User: A leucine sits in a loop of my target, a greasy spot in a largely polar site. The target is restriction endonuclease subunit S from Bacillota, or possibly one domain of it, and the binder is a nanobody.

Target: MEMMKLSEFVEFIQGINPSRAEKQFGNQEINYYGQASFDEDYRNHNEATQEEKKNDVFDSEVSLNRGNVVISNSLQRATLVSEKHVGKVLSLNFTKVKFKNEAIDRRYFLYLFNSHKEVQRQKERELQGTGPILRLTKQSLEQLVIPIVPLTEQKRIGLIYIESLKLQTKLSEYAQLLEQFTGTMLENTLEG

Starting nanobody: EVQLLESGGGEVQPGGSLRLSCAASGFTSDFYTESWYRQAPGKQREWVSEIYFSDDIDYAESVKGRFTISRDNAKNTLYLQMSSLRAEDTAVYYCAKDDYGEDDEFQAHWGQGTLVTVKP

Modelled complex:
């Protein structure tokens, strides 16, 4: 299995700080993509479309379109951007992943970044090198290496990743129902 | 309550050097960006350089190779070493610090500026 630097296939685009945003966007109202936006997209990314749609309202590399991939530097997780958040400007805690070509399937990337044990170990190692701040940096991301497999295999793995997320959601719902049922039974025992 | 104070401005001949300092007080965040901006007479404020909490550094093309941003965290001081100065570098230089809070609440803090004049 060949391991290659992720930066050979993607470019990491750091979100913009408020001072530069004022210069770049002038008098336009700036709607930032922040942690609340990320949490919503991350929760739902098993249903998100990979297909990009260009938005020319804010013609900037830090502006977001549907199907863009973004990383939360603080959570060390990645998601697809949903239609709801198109046009938002990426804030400093986030990194946009720009794919140079089609050699890497985006759902495969999400699997690797969010779940792959070796990539997780690399991320943890990089965080030790950033001192007391527990956020991934552009330099940290550029050090990551990933396994490269044929694109057809990547798409299959990406689909499996998405289906596993759907299953995890259902299992979590079932566990919650079990907990509620058990709680009700215990309350009835105390009252009985 | 964050306060920024620039110093080190002055007059210099073309090709000369100056070092600007920006002393910070009242700052409590670990997640921030520190930057230098400048504004020439009659022009809009222009970004010069920034240094991230991670020590990543970026420069405007017009100053690459001539200006160096740095900081001393023990003194809470940001620096801009300017070399090979040109007439077009004449401006009021401002430091800025973007402080990031929880849930993407961020504030930009600006100093009052220090004048750099490059004489013809």
């Amino acid at each position: 299995m060949e391991m290659m630097k992720l930066s050979e296939f993607v470019e990491f685009i750091q979100g913009i700080n408020p001072s530069r945003a004022e210069k770049q966007f002038g008098n336009q109202e700036i709607n930032y993509y922040g942690q609340a936006s990320f949490d919503e997209d991350y929760r739902n990314h098993n249903e998100a479309t990979q297909e990009e749609k260009k938005n020319d309202v804010f013609d900037s590399e830090v502006s977001l379109n549907r199907g863009n991939v973004v990383i939360s530097n603080s959570l060390q997780r990645a998601t697809l951007v949903s239609e709801k958040h198109v046009g938002k400007v990426l804030s400093l805690n986030f990194t946009k992943v720009k794919f140079k070509n089609e050699a890497i399937d985006r759902r495969y990337f999400l699997y690797l970044f969010n779940s792959h044990k070796e990539v997780q170990r690399q991320k943890e190692r990089e965080l030790q090198g950033t001192g007391p701040i527990l956020r991934l940096t552009k330099q940290s991301l550029e050090q990551l290496v990933i396994p490269i497999v044929p694109l057809t295999e990547q798409k299959r793995i990406g689909l499996i990743y998405i289906e596993s997320l759907k299953l995890q959601t259902k299992l979590s719902e079932y566990a919650q129902l079990l907990e509620q049922f058990t709680g009700t039974m215990l309350e009835n025992t105390l009252e009985g | 309550e964050v306060q920024l104070l620039e110093s080190g401005g002055g007059e210099v001949q073309p090709g000369g050097s100056l070092r600007l300092s920006c002393a910070a007080s009242g700052f409590t965040s670990d997640f921030y960006t520190e930057s230098w901006y400048r504004q020439a007479p009659g022009k809009q404020r222009e970004w010069v350089s920034e240094i991230y909490f991670s020590d990543d550094i970026d420069y405007a093309e017009s100053v690459k190779g001539r200006f160096t941003i740095s900081r001393d965290n023990a003194k809470n001081t940001l620096y801009l070493q300017m070399s090979s100065l040109r007439a077009e570098d004449t401006a009021v230089y401002y430091c800025a610090k973007d402080d990031y809070g929880e849930d993407d609440e961020f504030q930009a803090h600006w100093g009052q500026g220090t004048l750099v004049t490059v004489k013809p």

What should I know going in?

Model: That leucine is L92, and the target site also includes Q14, N17, S19, R20, I133 and R135. Numbering runs sequentially along each chain, without an antibody scheme. Every structure and outcome here is a computed prediction, untested by experiment. The starting nanobody, which is the first running best, has no reliable placement on the target.

User: Classify the effect of the binder mutations Y52L and S54Y on binding as increased, decreased or unchanged.

Model: Essentially unchanged, by prediction. CDR2 loses an aromatic ring at one position and gains one at another, but the nanobody still has no settled pose, so there are no contacts to interpret. Neither mutation is kept.

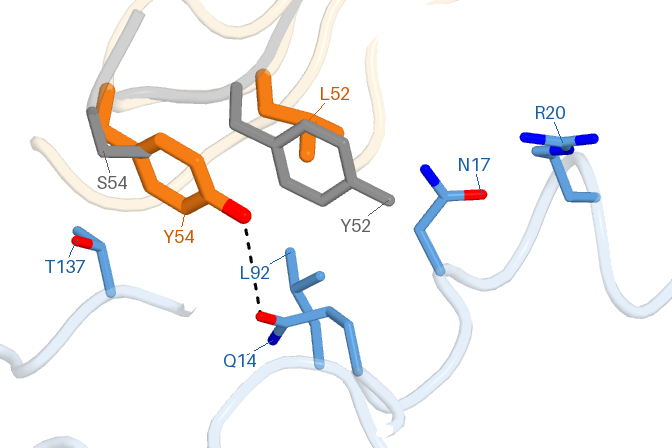
Y52L and S54Y near target Q14, L92 and T137, with old side chains gray, new ones orange and target residues blue. These views use one predicted model apiece and draw its polar contacts as dashes; the text follows the consensus of the predictions, so the two can differ.

User: If D58Y and Y100F go in, what happens to binding?

Model: Predicted binding decreases. The variant removes a negative charge from CDR2 and a hydroxyl from CDR3. With neither design reliably placed, the cause is unclear, and the start remains the running best.

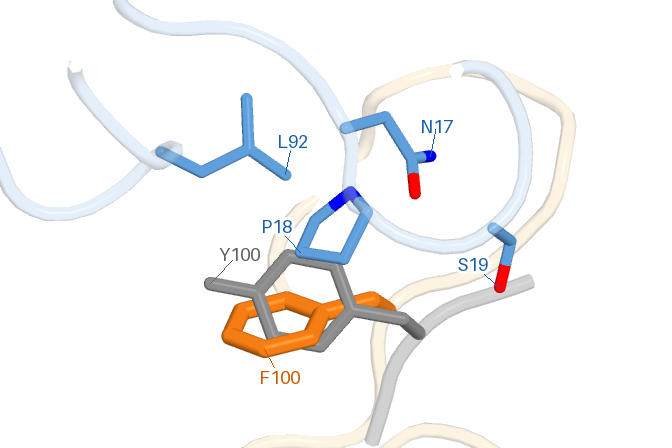
Y100F near target N17, P18, S19 and L92, with the old binder laid onto the new pose.

User: Suppose someone swaps in T33V and Y52W. Is that an upgrade?

Model: Yes, a predicted upgrade. A defined pose appears, with V33 in CDR1 resting on target L92 and W52 in CDR2 against target Q14 and L92. A methyl in place of threonine's hydroxyl and a broader aromatic ring both plausibly suit the leucine, though their shares cannot be separated. Both are carried forward.

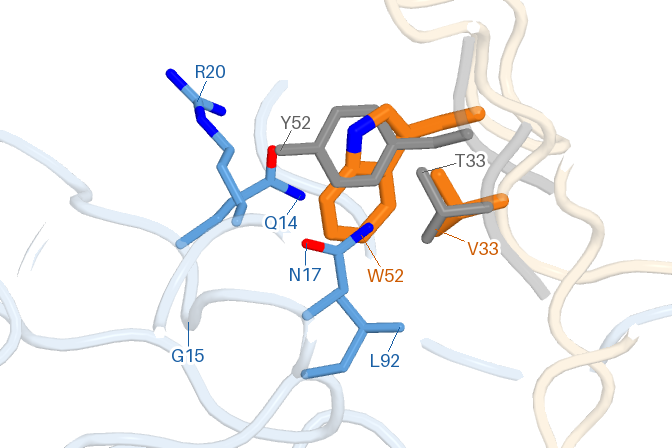
T33V and Y52W beside target Q14, N17, R20 and L92.

User: Can a variant with D30I and W52D out-bind the running best?

Model: No, it is predicted to fall far short. Binder D30 lies against target I133 and W52 covers Q14 and L92, but the variant has no dependable pose. A small, charged aspartate is probably a poor substitute for an indole beside leucine, though D30I may also contribute. Both are dropped.

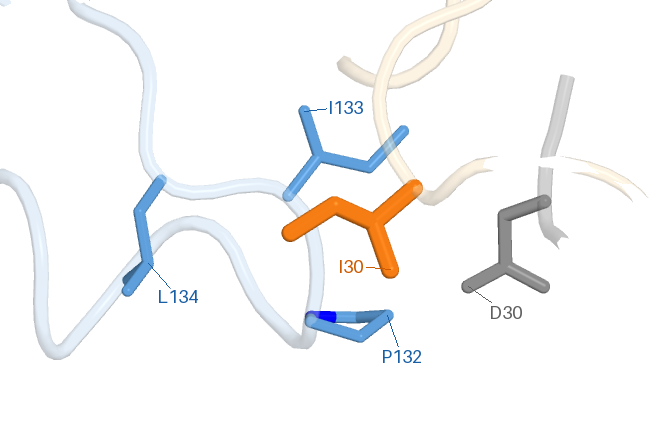
D30I near target P132, I133 and L134, with the variant laid onto the earlier pose.

User: Do E50K and D104S weaken the interaction?

Model: Yes, they greatly weaken the modelled interaction. Binder E50 forms a salt bridge with target R20, and D104 hydrogen-bonds to the backbone of target Q35. After the swap, the placement becomes uncertain. Lysine likely repels the arginine, and serine may be too short for the backbone bond. The running best stands.

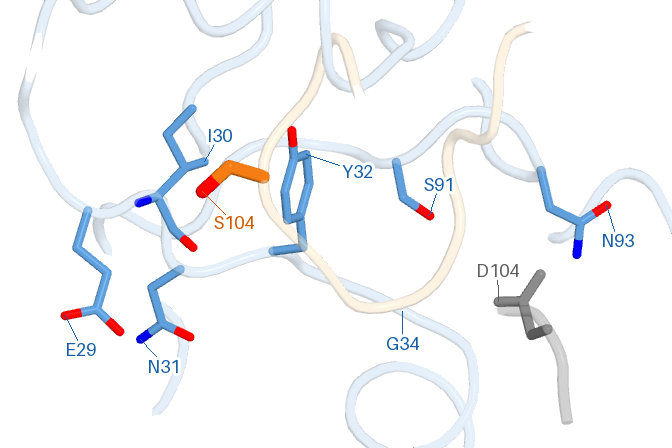
D104S near target Y32, G34, S91 and N93, with the variant laid onto the earlier pose.

User: How would you classify binding with F31N and E102D: increased, decreased or unchanged?

Model: Increased, in the prediction. Neither F31 nor E102 holds a steady contact, whereas N31 leans on target R135 and D102 forms a salt bridge with it. Binder D30 also pairs with R135, while E50 and D56 gain hydrogen bonds to target N17 and Q14, respectively. Binder Y37 loses its bond to S19, and F106 leaves L92. Polar and acidic partners around the arginine seem to outweigh those losses, and both mutations join the running best.

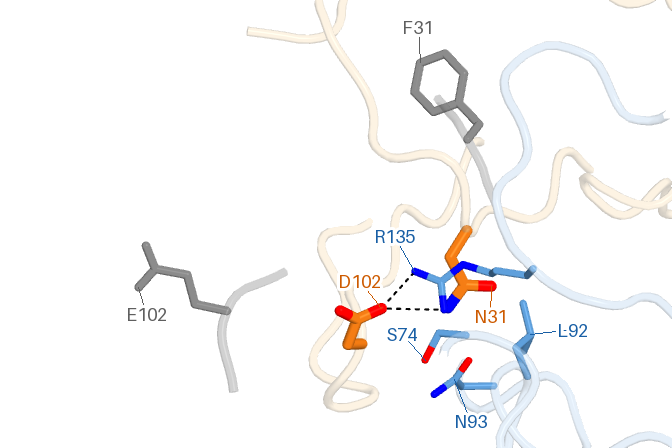
F31N and E102D near target L92, N93 and R135, with the old binder laid onto the new pose.

User: What happens to binding with F53Y and S54D?

Model: Computed binding decreases sharply. Binder F53 nestles against target L92, I133 and R135, and S54 against T137, but the variant finds no convincing pose. An added hydroxyl or charge may be costly to bury there. Neither is retained.

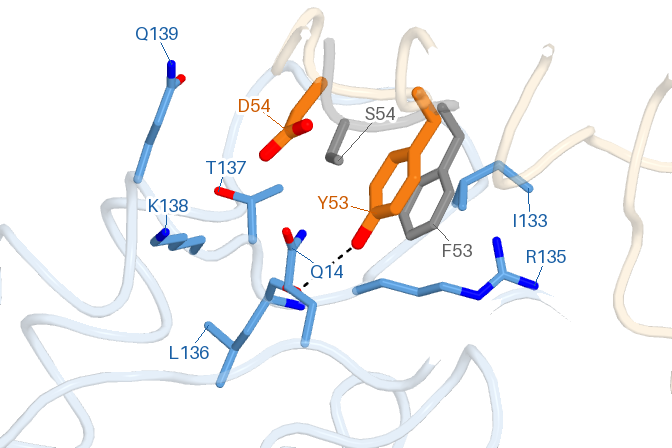
F53Y and S54D near target I133, R135, T137 and K138.

User: Would swapping in Y100V and Q107Y be an upgrade?

Model: No, the prediction is more of a wash. Binder Y100 hydrogen-bonds to target N17 and the S19 backbone and touches P18 and L92, while valine keeps only L92. Position 107 has no steady contact either way. The D102 salt bridge also goes, but binder S35 and D98 take over the bonds to N17 and the S19 backbone, and F106 meets target Y32, which may compensate. The running best stays as it is.

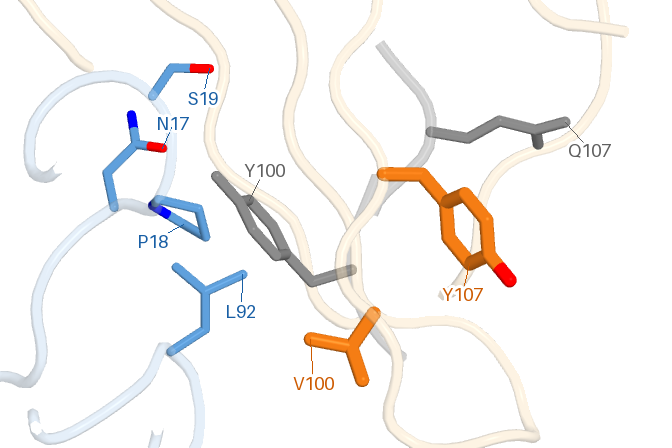
Y100V and Q107Y with target N17, P18, S19 and L92.

User: Can the D58R and D102K variant out-bind the running best?

Model: No, its predicted binding falls short. Two salt bridges disappear, from binder D58 to target R20 and from D102 to target R135. R58 hydrogen-bonds to target Q14 but brings positive charge close to R20, and K102 finds no lasting partner. Contacts gained elsewhere with target S19 and Y32 apparently cannot repay the charge reversals, so both aspartates stay.

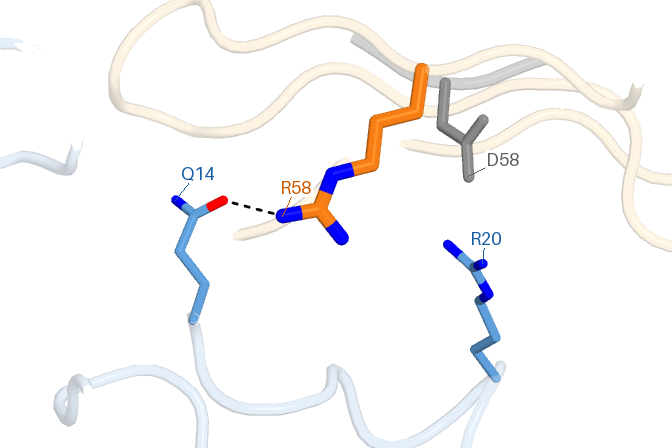
D58R beside target Q14 and R20.

User: Does combining S54D with D98H weaken the interaction?

Model: Yes, it is predicted to weaken it severely. Binder S54 touches target T137 and D98 hydrogen-bonds to target S19, while the variant cannot be placed reliably and is discarded. S54D now features in two large setbacks, which casts suspicion on it, but histidine could also disrupt the S19 bond.

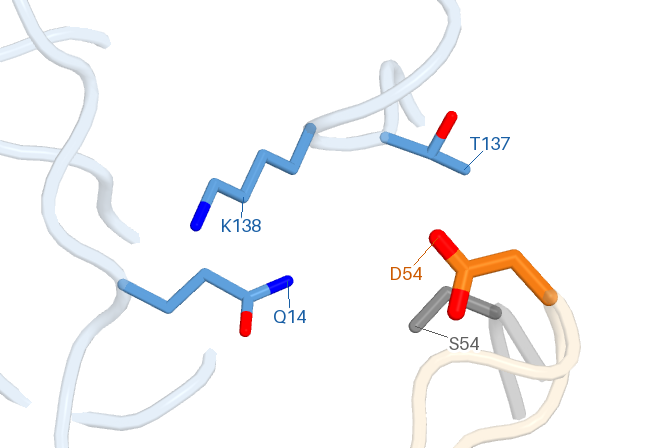
S54D near target Q14, T137 and K138.

User: Classify binding after E50R and S54L: increased, decreased or unchanged?

Model: Decreased, by a wide predicted margin. Binder E50 engages both N17 and R20 on the target, S54 sits against T137, and replacing them leaves no clear pose. As with lysine at 50, repulsion from R20 is a likely cause, though leucine may also crowd T137. Neither mutation is kept.

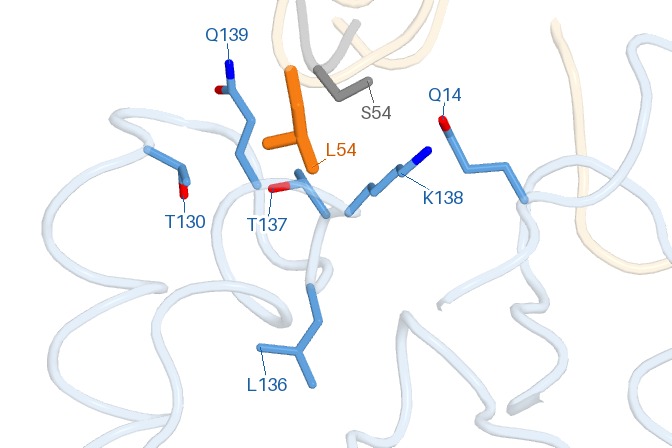
S54L near target Q14, T137 and K138, with the variant laid onto the earlier pose.

User: If N31F and F53L are introduced, what happens to binding?

Model: Expected binding drops steeply. Binder N31 and F53 both touch target R135, with F53 also reaching L92 and I133, and the variant loses its defined placement. An earlier design holds a pose with F31, so losing the flat ring at 53 may matter more, although no variant isolates it. Both are set aside.

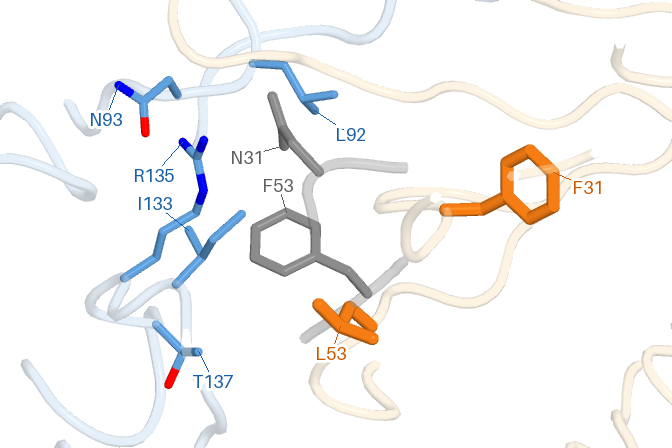
N31F and F53L among target L92, N93, I133 and R135.

User: Suppose D99Y and Q107Y go in together. Is that an upgrade?

Model: Yes, a large predicted upgrade. Neither original CDR3 residue has a steady contact, and the tyrosines only graze the target, Y99 at L92 and Y107 at P18. Elsewhere, binder N31 gains contact with target N93, the R45 backbone bonds to target K23, and D98 bonds to the S19 backbone. Binder D56, Y100 and D102 lose their respective links to Q14, P18 and R135.

These contacts do not readily explain so large a gain, and an effect on the loop's shape is only a guess. Q107Y brings no net benefit alongside Y100V, so the credit stays with this pair, which enters the running best.

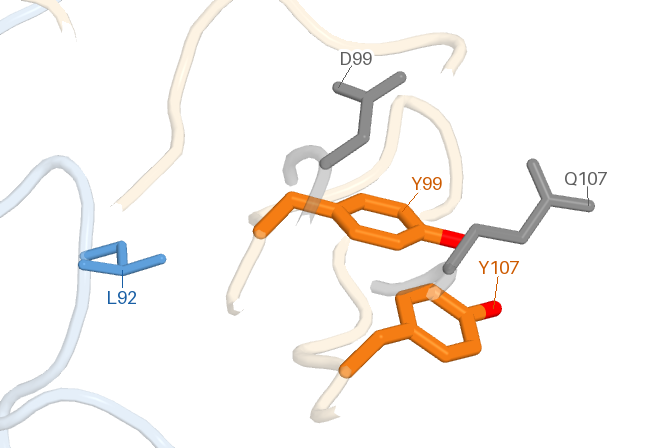
D99Y and Q107Y with target L92.

User: Can V33Y with D98M out-bind that design?

Model: No, it falls far short in the prediction. Binder V33 now rests on target N17, while D98 fits against N17, P18 and S19, bonding to the serine's side chain and backbone. The variant has no trustworthy pose. Methionine cannot reproduce those bonds, and tyrosine may be too bulky at 33. V33 and D98 stay.

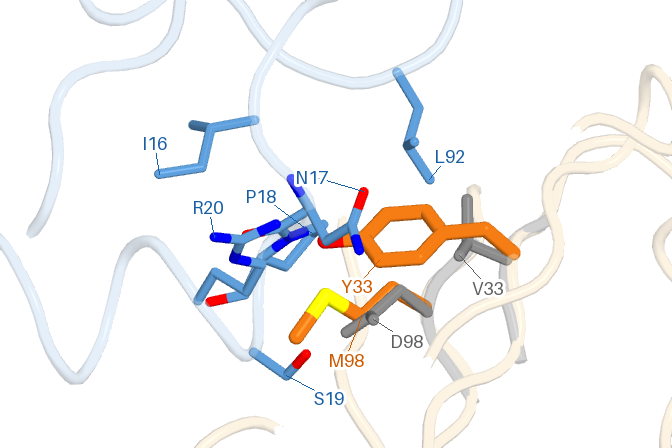
V33Y and D98M near target N17, P18 and S19, with the variant laid onto the earlier pose.

User: Do N31W and F53H weaken the interaction?

Model: Yes, the computed interaction is much weaker. Binder N31 hydrogen-bonds to target N93 and touches R135, whereas tryptophan merely brushes I133. H53 keeps phenylalanine's contact with I133 but loses R135. The salt bridge from binder D30 to R135 also goes, as do contacts from V33 and R45. Letting go of that arginine plausibly explains much of the loss, and the variant is dropped.

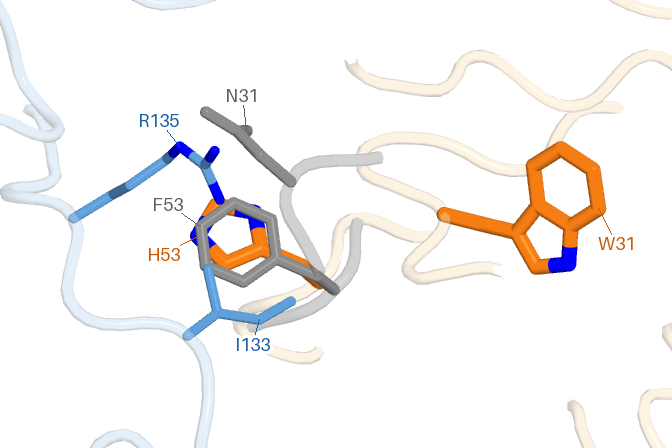
N31W and F53H near target I133 and R135, with the old binder laid onto the new pose.

User: Is binding increased, decreased or unchanged with S35G and F106I?

Model: Decreased, as modelled. Binder S35 only skims target N17, and glycine makes no steady contact. F106 spans target Y32, G34, S91, L92 and F94, while isoleucine reaches P18, Y32 and S91. Other contacts shift, with gains at target S19, R20 and Q139 and losses at K23, Q35 and N93. The ring probably fills this patch better, though glycine may also loosen the nanobody. Neither is carried forward.

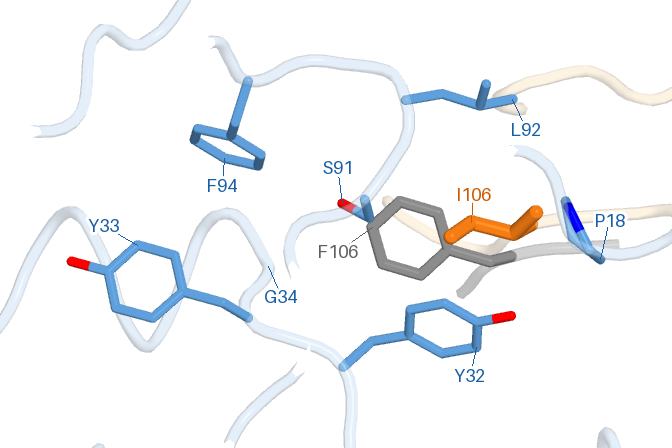
F106I among target P18, Y32, S91, L92 and F94.

User: What happens to binding with Y100R and D104Y?

Model: Predicted binding decreases greatly. In the running best, Y100 bonds to the backbone of target Q35 and lies on N93, while D104 bonds to the backbones of Q35 and A36. R100 just grazes target S74, and Y104 has no stable partner. Losing those backbone bonds probably unmoors CDR3, and both mutations are rejected.

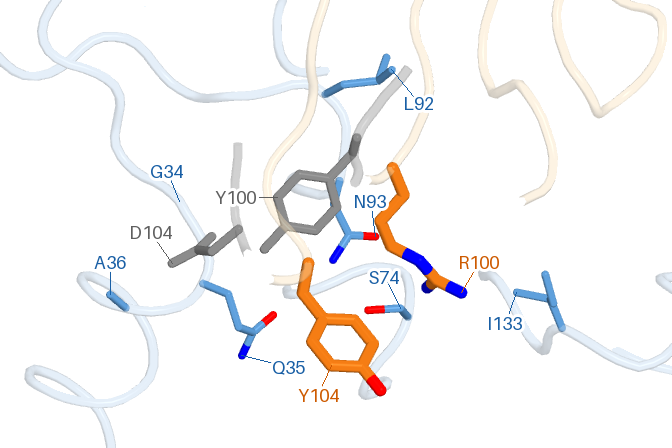
Y100R and D104Y near target Q35, A36, S74 and N93.

User: Which design is best overall?

Model: The one carrying F31N, T33V, Y52W, D99Y, E102D and Q107Y. It is predicted to bind far better than the start, with moderate confidence in its interface.

Its sequence: EVQLLESGGGEVQPGGSLRLSCAASGFTSDNYVESWYRQAPGKQREWVSEIWFSDDIDYAESVKGRFTISRDNAKNTLYLQMSSLRAEDTAVYYCAKDYYGDDDEFYAHWGQGTLVTVKP

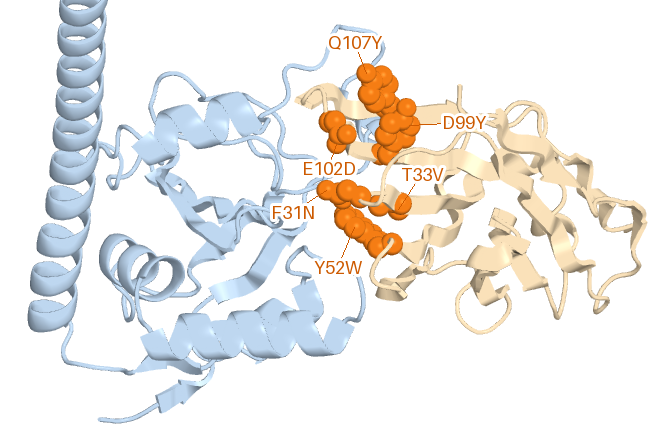
The whole final complex, with the target pale blue, the binder pale orange and side chains that differ from the start as orange spheres.

User: So what does this target want from a binder?

Model: The predictions favor aromatic packing around target L92 and I133, supplied by binder W52, F53 and F106. They favor acids facing the target's arginines, E50 at R20 and D30 at R135, with a compact polar N31 touching target N93 and R135. In CDR3, the favored hydrogen bonds run from D98 to target S19, and from Y100 and D104 to the backbone around target Q35. Small side chains appear to suit binder positions 33 and 54, and tyrosines at 99 and 107 are favored together despite little direct contact.

Since the mutations come in pairs, each single-position preference is an inference. With that caution, the predictions argue against positive charge near target R20 or R135, against trading the interface rings for smaller or more polar groups, and against bulky replacements for the binder's hydrogen-bonding N31, D98 and D104.